# Mutating a nanobody against a plasmid stabilization protein

Our target is a plasmid stabilization system protein from Methylococcales, or possibly one domain of it.

Here is its sequence: MYRVIYRKTAAKALLKMPHRAAEQFKEAFEQMAINDEDGLDIKKLEGREGFRLRIGGYRAIYLKLNDVLIIEVLKVGSRGDIYK

The site lies mostly on strands, which carry target R3, I5, Y6, L63, L65, I70, E72 and L74. Loops contribute R7, E49, D67 and V68, and a helix adds K8.

Our binder is a nanobody, and it starts like this: QLQLVESGGGLVQAGGSLRLSCTASGSTYRMGWFRQGPGKEREFVAYIYTADGETYYADSVKGRFTISRDNAKNTLYLQMNSLKSEDTAVYYCAAYENIRSGYKAVWGKGTRVTVSS

Predicted structure:
Amino acid sequence: MYRVIYRKTAAKALLKMPHRAAEQFKEAFEQMAINDEDGLDIKKLEGREGFRLRIGGYRAIYLKLNDVLIIEVLKVGSRGDIYK
Amino acid sequence: QLQLVESGGGLVQAGGSLRLSCTASGSTYRMGWFRQGPGKEREFVAYIYTADGETYYADSVKGRFTISRDNAKNTLYLQMNSLKSEDTAVYYCAAYENIRSGYKAVWGKGTRVTVSS
């Protein structure tokens, strides 16, 4: 199984967003951790390493480090702010 | 090509301490320690993002183990205190190397830690 690691900036963003949206991200990453991406809105990033998970008006940027079984959540934010 | 060499393993009594080292042949941002006990799968121990020093630990080692890095020497450390028999394992250093097609894990050969009661 993957271990989910939240970088400090991502953890701070989850604390500032609506509680329901933050819980949806946490649940989605726990689902991903058991190799289940069913129903998740995921795209591979263009021109950079990593993936984007979309839930409503929010996005998370993450790396999936398969060889070490780590999902590292780099950033969470609104659509307009996430790609900066 | 990035290479990792671990050292510092040995035999130690329960309650004792050891410090593991892992020297990398080049710079990398993501390093960690993993371990494999007798008859068990390899498990996560500790992880560091070296650019800002953010650290992460498995629950079983929190408060007892400390991961750190000497950036000048490209050396990763694992300070292990209050060792228990269940900490007996081969400890592996790992780094995540950026390559053309993405990221790839690089593993050391491991160093053995035996905790006797």

Residues are numbered sequentially along each chain, with no antibody numbering scheme. All structures and binding effects here are computed, not measured. Each mutant is made from, and compared with, the best design so far, which we call the template.

## A to I at position 105

Binder A105 rests against target D67 and hydrogen bonds to it through the backbone. With isoleucine here, predicted affinity decreases.

The mutant has no reliable pose. One possibility is that a branched side chain crowds the close approach that the backbone bond needs.

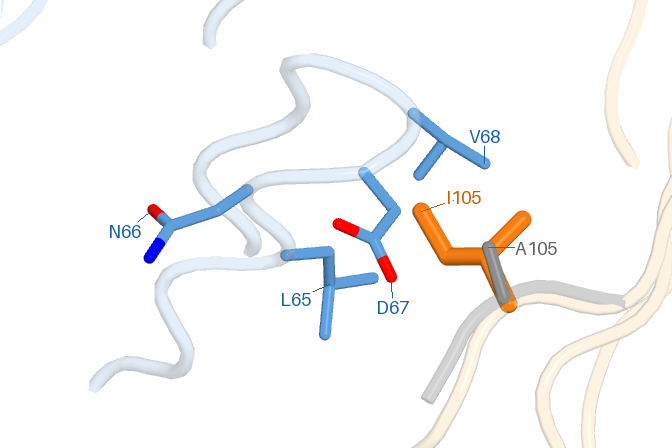
A to I at position 105, laid onto the template's pose, with the old side chain gray, the new one orange and target L65, N66, D67 and V68 blue. Throughout, dashed lines are the polar contacts of just the one model drawn; the text counts only contacts that most of the models share.

## K to P at position 104

Next door, binder K104 only grazes target D67. We examine binding for the proline mutant, and the prediction is parity with the template, so lysine stays.

Proline sits against target D67, and binder Y96 gains a hydrogen bond to that aspartate, but binder A105 loses its packing there. These exchanges may cancel out.

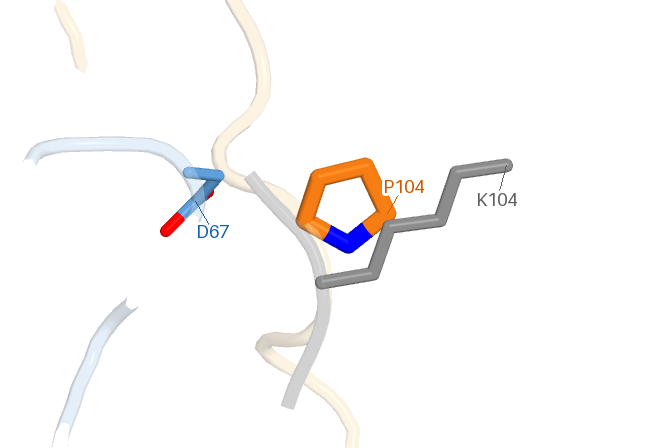
K to P at position 104, with target D67.

## R to Y at position 30

Binder R30 forms a salt bridge with target E72, while lying near the like charge of target R7. Relative to the template, tyrosine makes the modelled interaction weaker.

We have no dependable pose to inspect, but a neutral ring cannot form a salt bridge, and that is the likely cost.

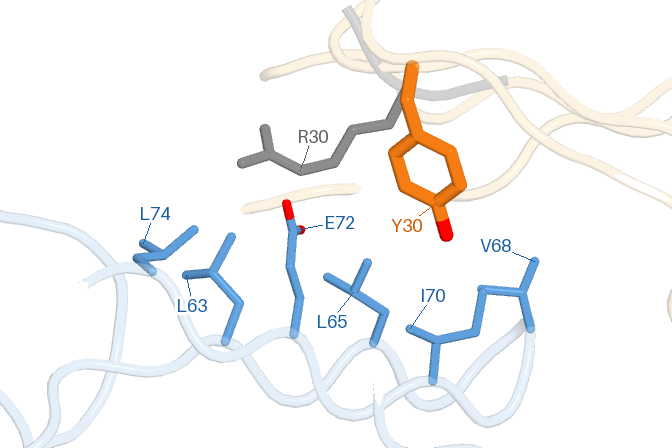
R to Y at position 30, with target I70, E72 and L74 among the residues drawn.

## Y to F at position 103

Binder Y103 lies against target E49 and L63. Swap in phenylalanine and the nanobody is expected to bind just like the template, which we keep.

The ring retains both contacts and also reaches target L65. The hydroxyl therefore seems dispensable.

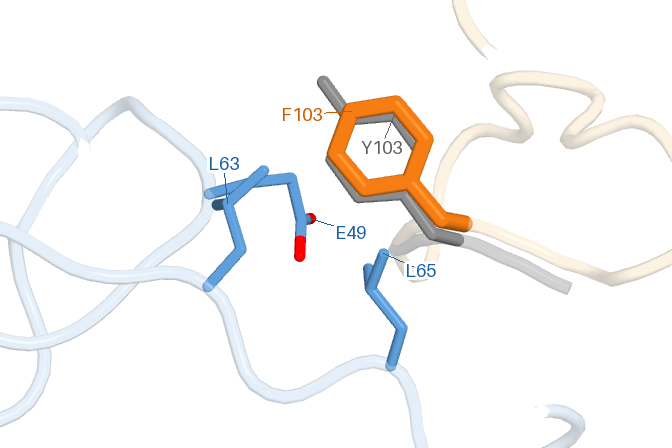
Y to F at position 103, with target E49, L63 and L65.

## Y to L at position 56

Binder Y56 leans on target I5. With leucine in place, the prediction is that the nanobody plausibly binds worse.

Its pose is uncertain. Leucine is also hydrophobic, so the loss suggests that this spot needs the reach or flat face of a ring.

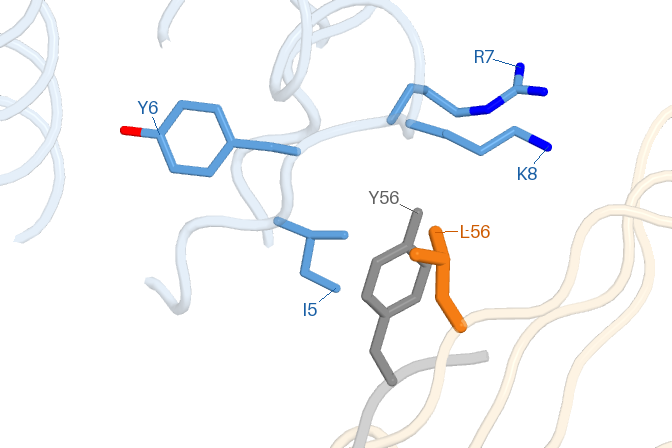
Y to L at position 56, with target I5, Y6, R7 and K8.

## E to S at position 54

Binder E54 makes a salt bridge with target R7, touches target K8 and hydrogen bonds to the K8 backbone. Following mutation to serine, computed affinity falls.

No trustworthy pose emerges. Serine is short and uncharged, so it probably cannot serve both of glutamate's partners.

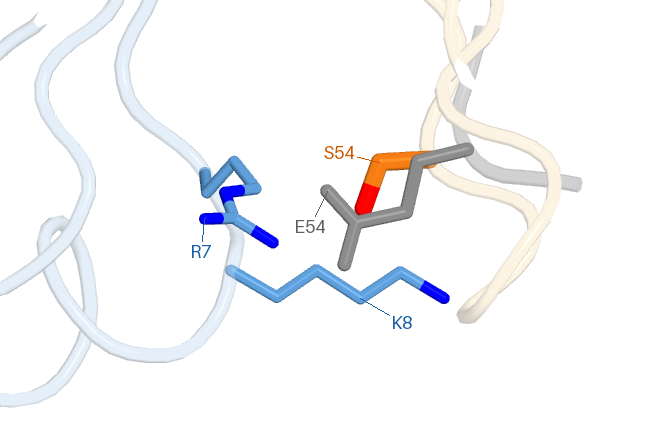
E to S at position 54, with target R7 and K8.

## G to F at position 102

Binder G102 hardly reaches target E49. For the phenylalanine mutant, the predicted result is a gain in binding, and this becomes our template.

The ring settles against target E49, while the hydrogen bond to target E72 passes from binder Y47 to binder Y49. Added surface may help, and replacing a flexible glycine may also steady the loop.

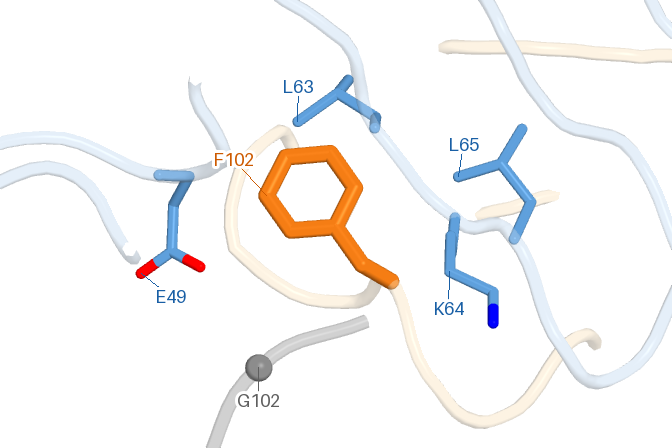
G to F at position 102, with the old binder laid onto the new pose beside target E49, L63, K64 and L65.

## Y to E at position 49

Binder Y49 now touches target R7 and E72, hydrogen bonding to the latter. Compared with the template, glutamate makes the predicted interaction far weaker.

You might expect it to pair with target R7, but it would also sit near the negative charge of target E72. Repulsion is a reasonable guess, though we have no reliable pose to check.

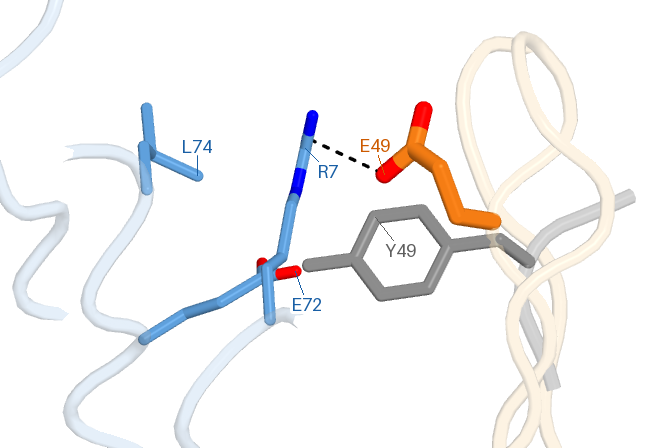
Y to E at position 49, with target R7, E72 and L74.

## R to E at position 100

Binder R100 makes only glancing contact with target E49. Put in glutamate and we end up with a much weaker predicted binder.

The mutant cannot be placed with confidence. Charges act beyond touching distance, so the reversal may turn attraction to target E49 into repulsion.

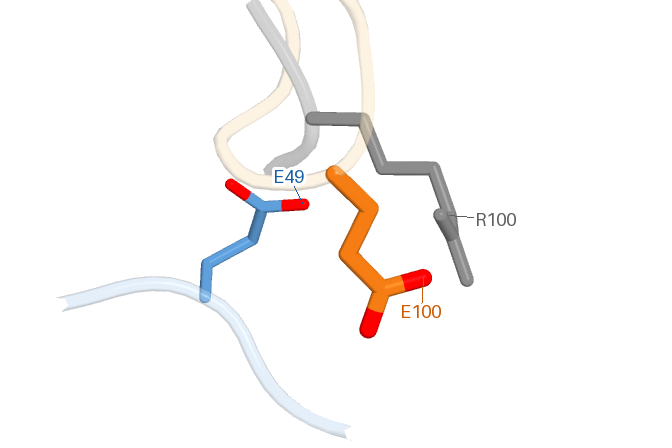
R to E at position 100, laid onto the template's pose, with target E49.

## F to M at position 102

Binder F102 rests on target E49. With methionine in place, the modelled nanobody plausibly binds about the same, and phenylalanine stays.

Methionine scarcely meets target E49, although binder Y103 gains packing and a hydrogen bond there. That may compensate, or this position may simply benefit from having a substantial side chain in place of glycine.

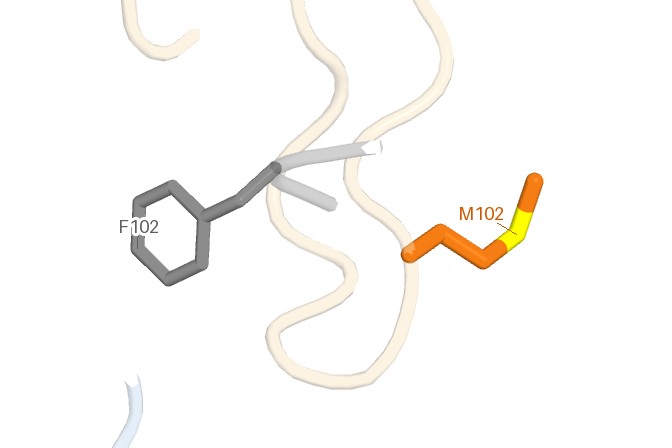
F to M at position 102, with the old binder laid onto the new pose and no target residue near enough to draw.

## R to T at position 100

We return to binder R100, at the fringe of target E49. With threonine, predicted affinity drops below the template's.

Threonine also just skims that glutamate. Elsewhere, binder Y96 loses its packing with target V68, and binder A105 with target D67. A neutral residue costs less here than a negative one, which fits a preference for positive charge.

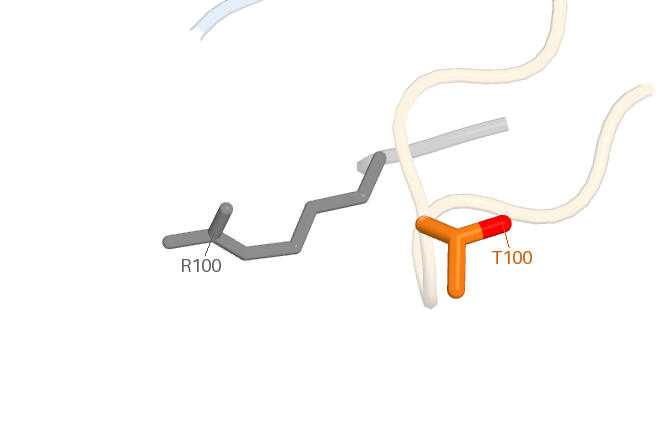
R to T at position 100, with the old binder laid onto the new pose and no target residue within drawing range.

## Y to I at position 96

Binder Y96 sits against target L65 and V68. When we examine the isoleucine mutant, computed binding shows a gain. The template now carries I96 along with F102.

Isoleucine keeps only the contact with target V68, but binder Y103 now picks up packing against target E49, L63 and L65. The smaller side chain may let that ring seat itself better.

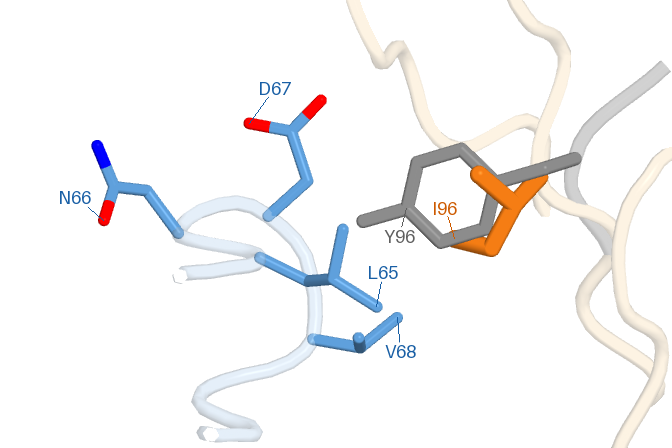
Y to I at position 96, with target L65, N66, D67 and V68.

## Y to P at position 49

In this template, binder Y49 lies against target R7. Proline makes the predicted interaction stronger, and we carry it forward.

Proline still touches target R7, while binder F44 and Y47 lose contact with target I5. These contacts do not explain the gain. Perhaps proline holds the backbone in a useful shape.

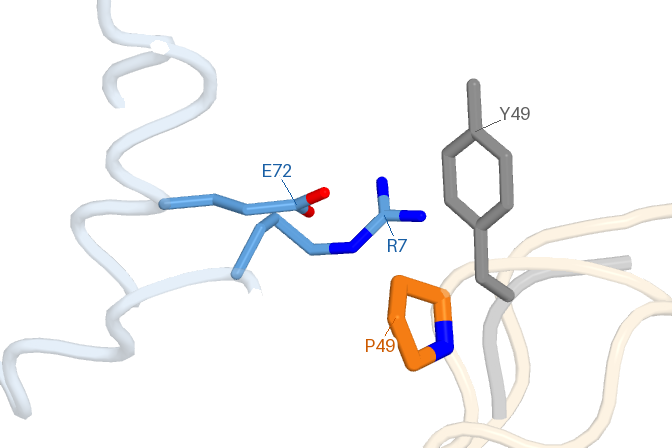
Y to P at position 49, with target R7 and E72.

## P to E at position 49

Binder P49 rests against target R7. Swap in glutamate and the nanobody is predicted to end up a far weaker binder.

Glutamate only brushes target R7 and forms no salt bridge. Binder Y47 loses packing with target E72, and binder Y56 loses its hold on target Y6, although contacts with target I5 return and binder Y29 reaches target L63. Again, an acid near target E72 is the likely problem.

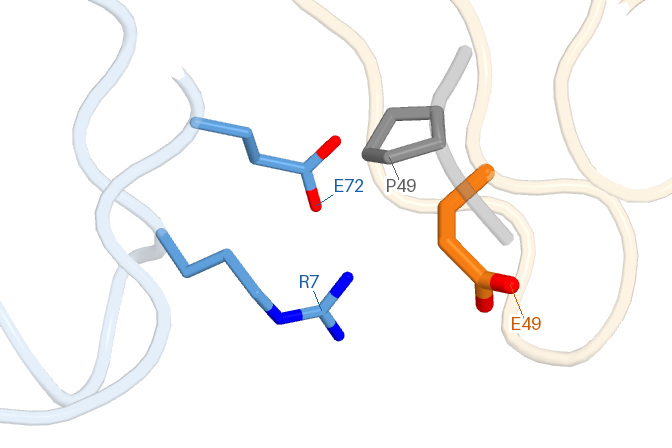
P to E at position 49, with target R7 and E72.

## E to T at position 54

Binder E54 still pairs with target R7 and bonds to the backbone of target K8. With threonine in place, the nanobody plausibly binds worse, according to the prediction.

Threonine stays against target K8 but loses both the salt bridge and the hydrogen bond. Together with serine, this suggests that a short hydroxyl side chain cannot replace the carboxylate.

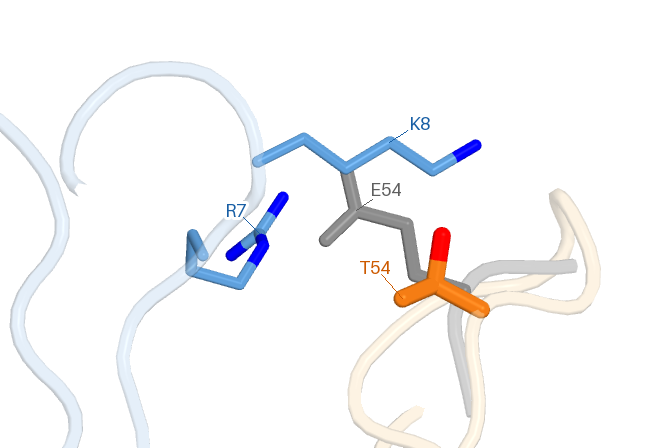
E to T at position 54, with target R7 and K8.

## R to L at position 30

Binder R30 still bridges to target E72, close to target R7. Relative to the template, leucine makes the computed interaction far weaker.

The pose is unresolved. Like tyrosine, leucine removes the positive charge, so attraction to target E72 probably outweighs any repulsion from target R7.

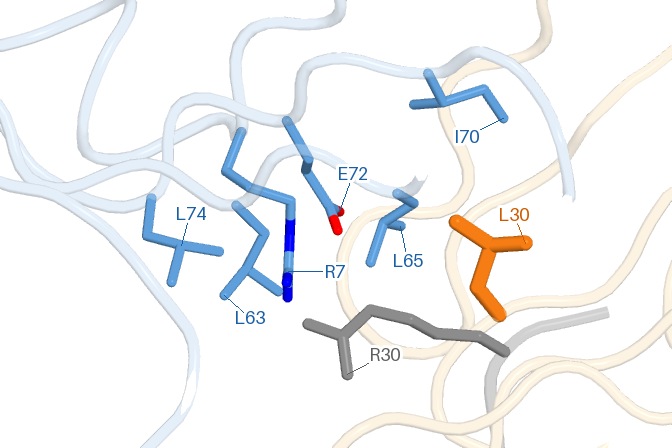
R to L at position 30, with target R7, I70, E72 and L74 among the residues drawn.

## What this target wants from a binder

The best design combines G to F at position 102, Y to I at position 96 and Y to P at position 49. It is predicted to bind far better than the starting nanobody, and its interface is modelled with confidence.

Here is its sequence: QLQLVESGGGLVQAGGSLRLSCTASGSTYRMGWFRQGPGKEREFVAYIPTADGETYYADSVKGRFTISRDNAKNTLYLQMNSLKSEDTAVYYCAAIENIRSFYKAVWGKGTRVTVSS

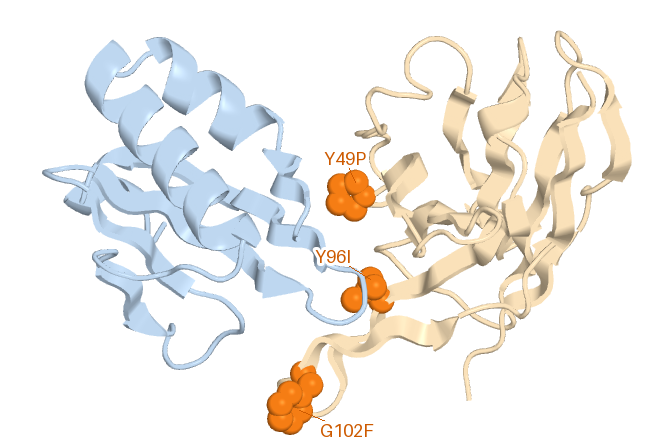
The whole final complex, with the target pale blue, the binder pale orange and the side chains that differ from the start as orange spheres.

The predictions favor matched charges: binder R30 against target E72, binder E54 against target R7 and the K8 backbone, and binder R100 near target E49, however light that contact looks.

For packing, they favor tyrosine over leucine at binder position 56, along target I5, Y6 and R7, and isoleucine over tyrosine at 96, against target V68. Either tyrosine or phenylalanine serves at binder position 103, by target L63 and L65, and either phenylalanine or methionine at 102. Proline is the best residue tried at binder position 49, and alanine is preferred at 105, where the backbone meets target D67. Binder F34, F44, Y47, Y57 and W107 complete the interface, but their preferences are untested.

Above all, the predictions argue against glutamate at binder position 49 or 100 and against giving up arginine at 30. They also disfavor a short neutral residue at binder position 54 or 100, and branched bulk at 105.